Engineering a nanobody against an AsnC family regulator

A histidine stands beside a valine and a leucine on one helix of the target, an AsnC family transcriptional regulator from Actinomycetes. From there the chain runs through a positively charged loop into a strand.

Target sequence: MAEALGIAPSTCLERVRALRQRGILTGFHADVDLAAIGRGLQAMIAVRVRPPTRSVIEAFRDFVERMPEVVSVFVLTGPDDFLIHVAVRDTDHLHAVVLDKLTKRPELADVRTSIVFDHRRKRVVRPS

Starting nanobody sequence: QVQLVESGGGSVQAGGSLRLSCAASGSTSGIYEMGWYRQAPGKQRELVAAITSSGKTDYADFVKGRFTISRDNAKNTVYLQMNSLKPEDTAVYYCKAVNISGDLIDLYRLYWGQGTQVTVSS

Predicted starting complex, target first:
Amino acid sequence: MAEALGIAPSTCLERVRALRQRGILTGFHADVDLAAIGRGLQAMIAVRVRPPTRSVIEAFRDFVERMPEVVSVFVLTGPDDFLIHVAVRDTDHLHAVVLDKLTKRPELADVRTSIVFDHRRKRVVRPS
Amino acid sequence: QVQLVESGGGSVQAGGSLRLSCAASGSTSGIYEMGWYRQAPGKQRELVAAITSSGKTDYADFVKGRFTISRDNAKNTVYLQMNSLKPEDTAVYYCKAVNISGDLIDLYRLYWGQGTQVTVSS
């Protein structure tokens, strides 16, 4: 990267360190082709828990984060408490995730599941 | 949409029996599993028993053969026969149904009843 930009390697590293120290650059991640790793079926799972207390929300979030099928979790305001992005092999695997894991939780008040037909992620985010 | 109505709760002496019923109505053809949960004051809701549409059952460890879940597919009704009741079984008992839709939108839905009180006096 530094040679492509005409910058010395040590200067590039110093700039990356500065962004990390400021909290602007929080990490490094690869983009993964989910189909290439055998997880070509994606779903969005909206969940409402009862009661929606801090302890129940935190316990459910921790449970979901430990699930290997989960790509990301959003904790929400509004009628749903969570939006869970999963990547699975096929519909049988999706059935197991929802029926054998999620709906077994006694705090689960409601669940809604939608298959993802298209997912686009913007790689460049500009400051407003 | 599925509606669940519980009945059969009430008060009994320790050692007594009760039979809970949960009737499902509405769009019931997709119901995969029905079951009973309970919640005592100040405690978390917990599974008691569940039964799938194929008849496979699952019981909580505290049941220890005292409760039996059964299903009448013709009436879309599940029953919980509760024998040898103990004061610690005192709780509100809730019916749950898990539905699998044929639609790609909202493939899975979860429904709860309003609950029925079970009180076991010593």

All structures here are computer models, and the outcomes are predicted from them rather than measured. Residues are numbered sequentially along each chain, not by an antibody scheme. Each step edits the parent sequence, the best design so far.

At the start, the binder's third variable loop, CDR3, lies along the target strand and sets Y108 against the helix. Binder E33, in CDR1, forms a salt bridge with target K104.

The first step, Y108W, ranks worse than the parent sequence. Tyrosine rests against target L94, H95, V98, L99 and T113 and hydrogen-bonds to H95. Tryptophan gains a backbone bond with target V111, but the pose shifts and the bond to H95 disappears. The larger ring may fit poorly here.

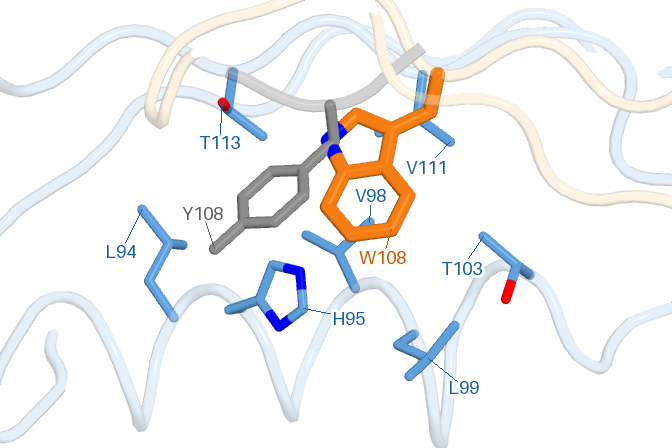
Binder edit Y108W, with the old side chain gray, the new one orange and target residues, including H95, L99 and V111, blue. The close-ups each come from a single predicted structure, whose polar contacts are dashed; only those that persist from model to model count as bonds in the text.

D106V and R109N, made together in CDR3, rank about the same as the parent sequence and are not kept. Salt bridges to target R112 and D110 vanish, while the valine meets target H95 and preserves the backbone bond with T113. Either those bridges contribute little or new contacts, such as binder D58 pairing with target K104, compensate.

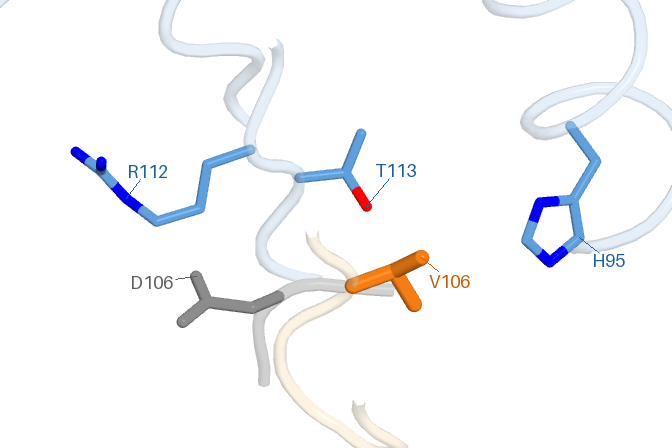
Binder edit D106V near target H95, R112 and T113.

L110F, also in CDR3, leaves the ranking essentially unchanged, so leucine stays. Both side chains lie against target T103, L108 and D110, and phenylalanine trades contact with A109 for V111. This position seems to tolerate different hydrophobic shapes.

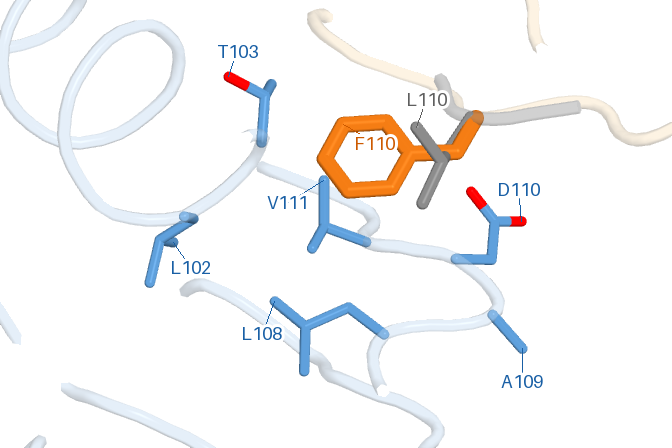
Binder edit L110F among target T103, L108, D110 and V111.

With V98Q in CDR3, the design ranks worse. Glutamine keeps the valine's contact with target T103 and adds a hydrogen bond to it, so the contacts alone do not explain the result. Possibly the bond fails to repay the cost of taking an amide out of water.

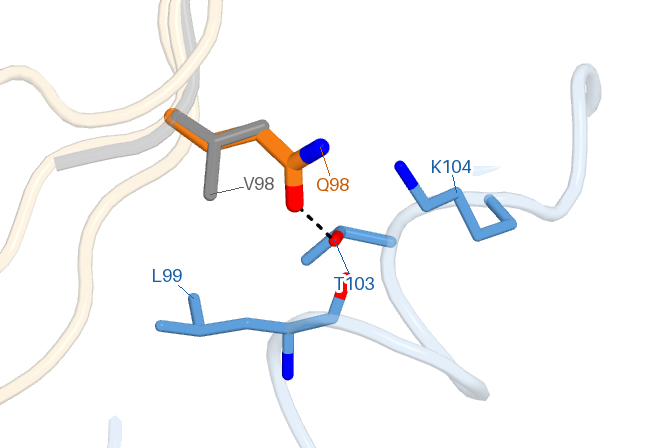
Binder edit V98Q near target L99, T103 and K104, with the old binder laid onto the new pose.

The CDR3 pair K96L and Y108F ranks far worse, and no reliable complex emerges. Leucine cannot make the lysine's hydrogen bond to the backbone of target T103, and phenylalanine lacks the hydroxyl for bonding to target H95. Either loss, or both, could be responsible.

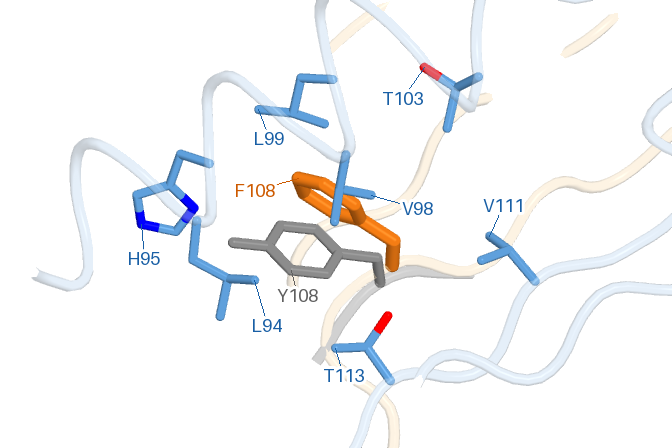
Binder edit Y108F near target H95, V98 and L99, with the variant laid onto the earlier pose.

Combining D106P with Y108R ranks far worse, and the binder's placement is again uncertain. Proline has no backbone NH, which may disturb pairing with target T113, while arginine brings charge to a largely hydrophobic patch. This step cannot separate the two effects.

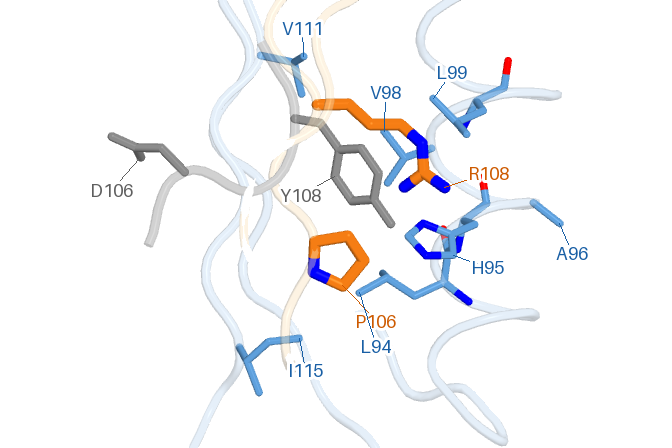
Binder edits Y108R and D106P near target H95, L99 and I115, with the variant laid onto the earlier pose.

L107R, in CDR3, ranks better and enters the parent sequence. Leucine touches target I115 and makes a backbone bond with T113, whereas arginine forms a salt bridge with target D110, despite the nearby positive charge of R112. The pose shifts, and binder Y108 gains a backbone bond with target V111, giving up packing against L94 and H95 while keeping its hydrogen bond to H95. The gain may come from the charge pair, the new alignment along the strand, or both.

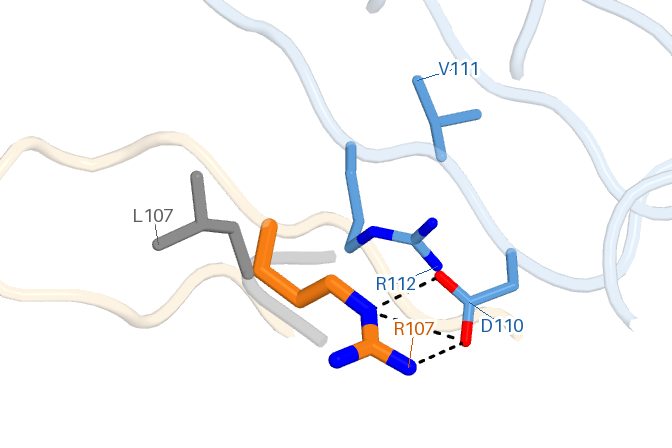
Binder edit L107R beside target D110, V111 and R112, with the old binder laid onto the new pose.

Repeated on this new parent sequence, Y108W ranks worse. Tryptophan retains the contacts with target V98, L99 and V111 but only leans on H95, where tyrosine makes a hydrogen bond. Binder L110 also loses its backbone bond with target A109, suggesting that the extra bulk unsettles the neighbouring chain.

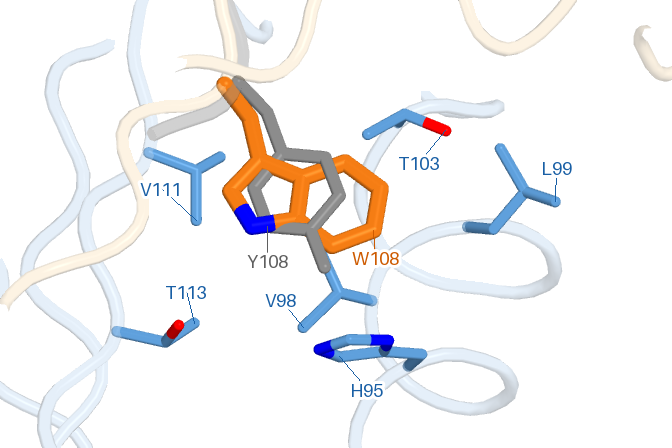
Binder edit Y108W among target H95, V98, L99 and V111.

Together, I105E and R107H in CDR3 rank better, and both carry forward. Histidine replaces the salt bridge to target D110 with a hydrogen bond and still lies against R112. Being mostly neutral, it probably eases repulsion from that arginine. The glutamate only grazes target H95, where isoleucine makes fuller contact, and neither edit can be credited alone.

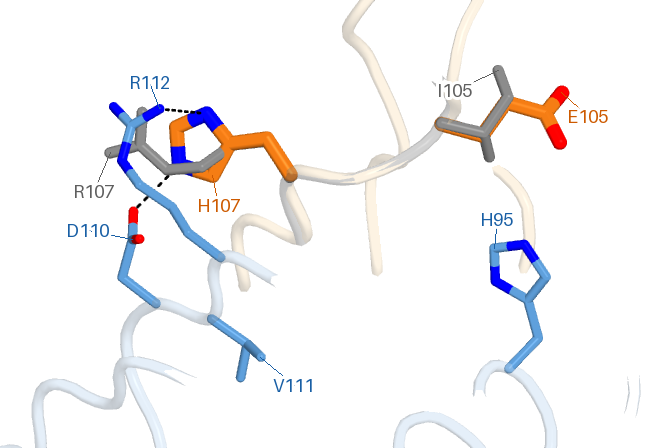
Binder edits R107H and I105E with target H95, D110 and R112.

T52D, in CDR2, ranks level with the parent sequence and is dropped. Neither threonine nor aspartate holds a lasting contact with the target, which presumably leaves the added charge little to act on.

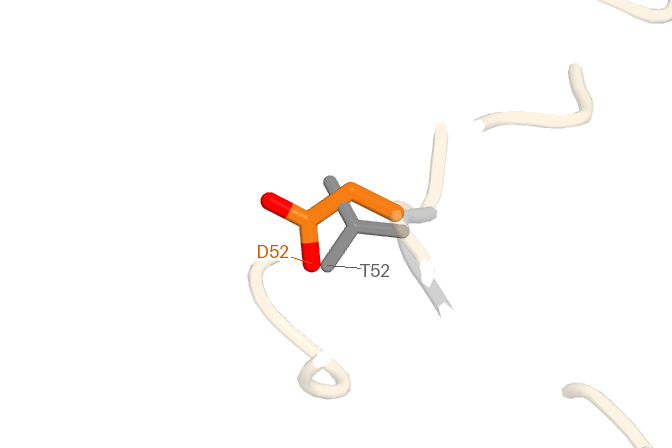
Binder edit T52D, with no target residue close enough to draw.

The next step pairs L104G with L110M in CDR3 and ranks better, so both are kept. Binder position 104 has no stable target contact just before or after the edit. Methionine preserves the leucine's contacts with target T103, L108 and A109 and also reaches D110. Elsewhere, binder D58 gains a salt bridge with target K104, and binder Y108 meets target T103. Flexible methionine may fit more closely, or glycine may let the loop relax.

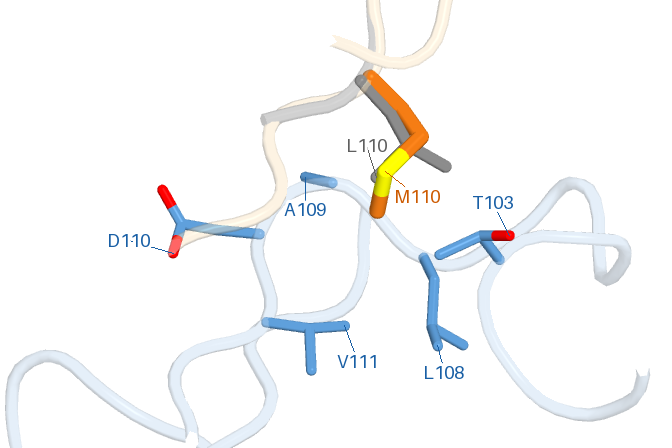
Binder edit L110M against target T103, L108, A109 and D110.

Y32A, in CDR1, ranks better and joins the parent sequence. Tyrosine lies against target L99, whereas alanine makes no lasting contact. Binder E33 and V98 now meet that leucine, and binder Y108 leaves it. Removing the ring seems to let other residues settle against the helix, even though binder E33 comes near the like charge of target D100.

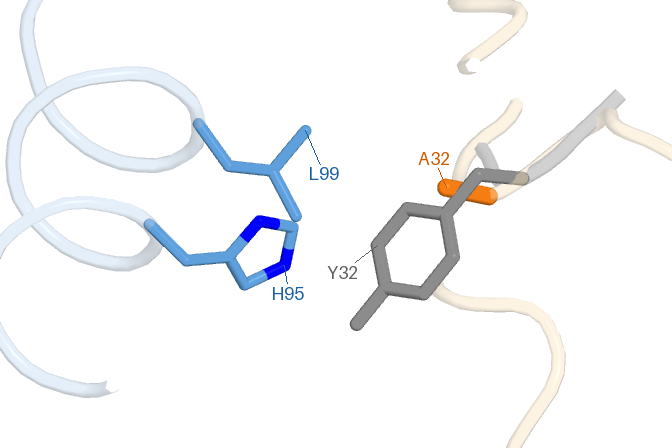
Binder edit Y32A near target H95 and L99.

When I100K and Y108N are made together in CDR3, the design ranks far worse. Lysine merely brushes target H95, from a position with no stable contact in the parent sequence. Asparagine keeps the backbone bond with target V111 and contact with T103, but loses the bond to H95 and the packing against V98 and V111. These losses are a plausible cause, though the lysine may contribute.

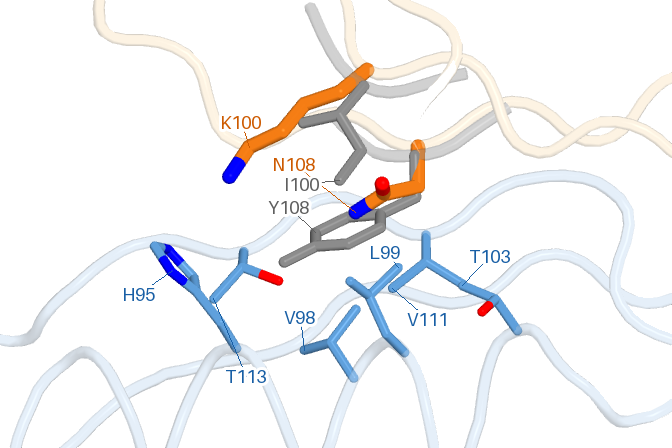
Binder edits Y108N and I100K near target H95, V98, T103 and V111.

On its own, Y108Q ranks far worse. Of the tyrosine's interactions, only the backbone bond with target V111 survives. A flexible amide apparently cannot replace a ring that covers target V98, T103 and V111 while holding a hydroxyl toward H95.

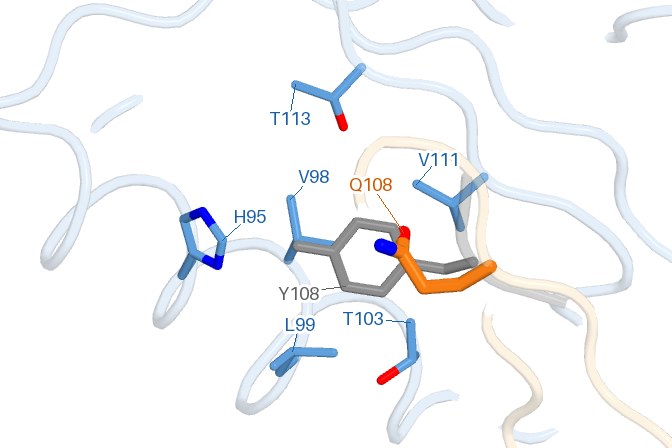
Binder edit Y108Q near target H95, V98, T103 and V111.

D106G with Y108H ranks worse. Glycine retains the aspartate's backbone bond with target T113. Histidine still touches target V98 and T103 and pairs with the V111 backbone, but loses the packing on V111 and the bond to H95. Its ring may explain why the setback is smaller than with the amides, although the glycine clouds that comparison.

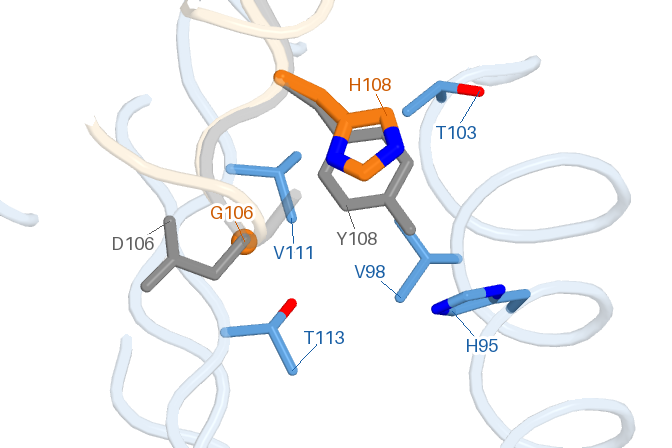
Binder edits Y108H and D106G near target H95, V98, V111 and T113.

The best design overall carries Y32A, L104G, I105E, L107H and L110M. It ranks far better than the starting nanobody, and its interface is predicted with confidence.

Final nanobody sequence: QVQLVESGGGSVQAGGSLRLSCAASGSTSGIAEMGWYRQAPGKQRELVAAITSSGKTDYADFVKGRFTISRDNAKNTVYLQMNSLKPEDTAVYYCKAVNISGDGEDHYRMYWGQGTQVTVSS

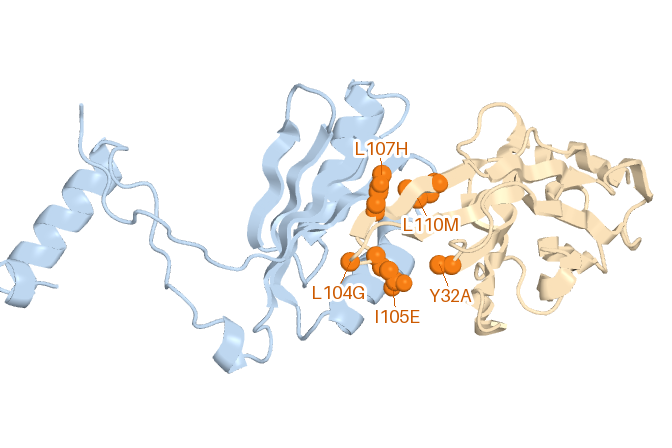
The whole final complex, with the target pale blue, the binder pale orange and side chains that differ from the start as orange spheres.

Against this target, the predictions favor a CDR3 whose backbone pairs with the strand, joining binder positions 106, 108 and 110 to target T113, V111 and A109. Tyrosine is preferred at binder 108, where it combines hydrophobic packing with a hydrogen bond to target H95. Binder 107 does best with a polar partner for target D110, probably one that stays neutral beside target R112. Binder 110 suits a hydrophobic side chain, with methionine in the best design.

Around this core, the favored model has binder E33, Y37 and D58 engaging target K104, binder K96 bonding to the backbone of target T103, a nonpolar valine at binder 98 and a small residue at binder 32. The predictions argue against glutamine at binder 98 and, most consistently, against replacing binder Y108, whether with a bulkier ring or a smaller polar side chain.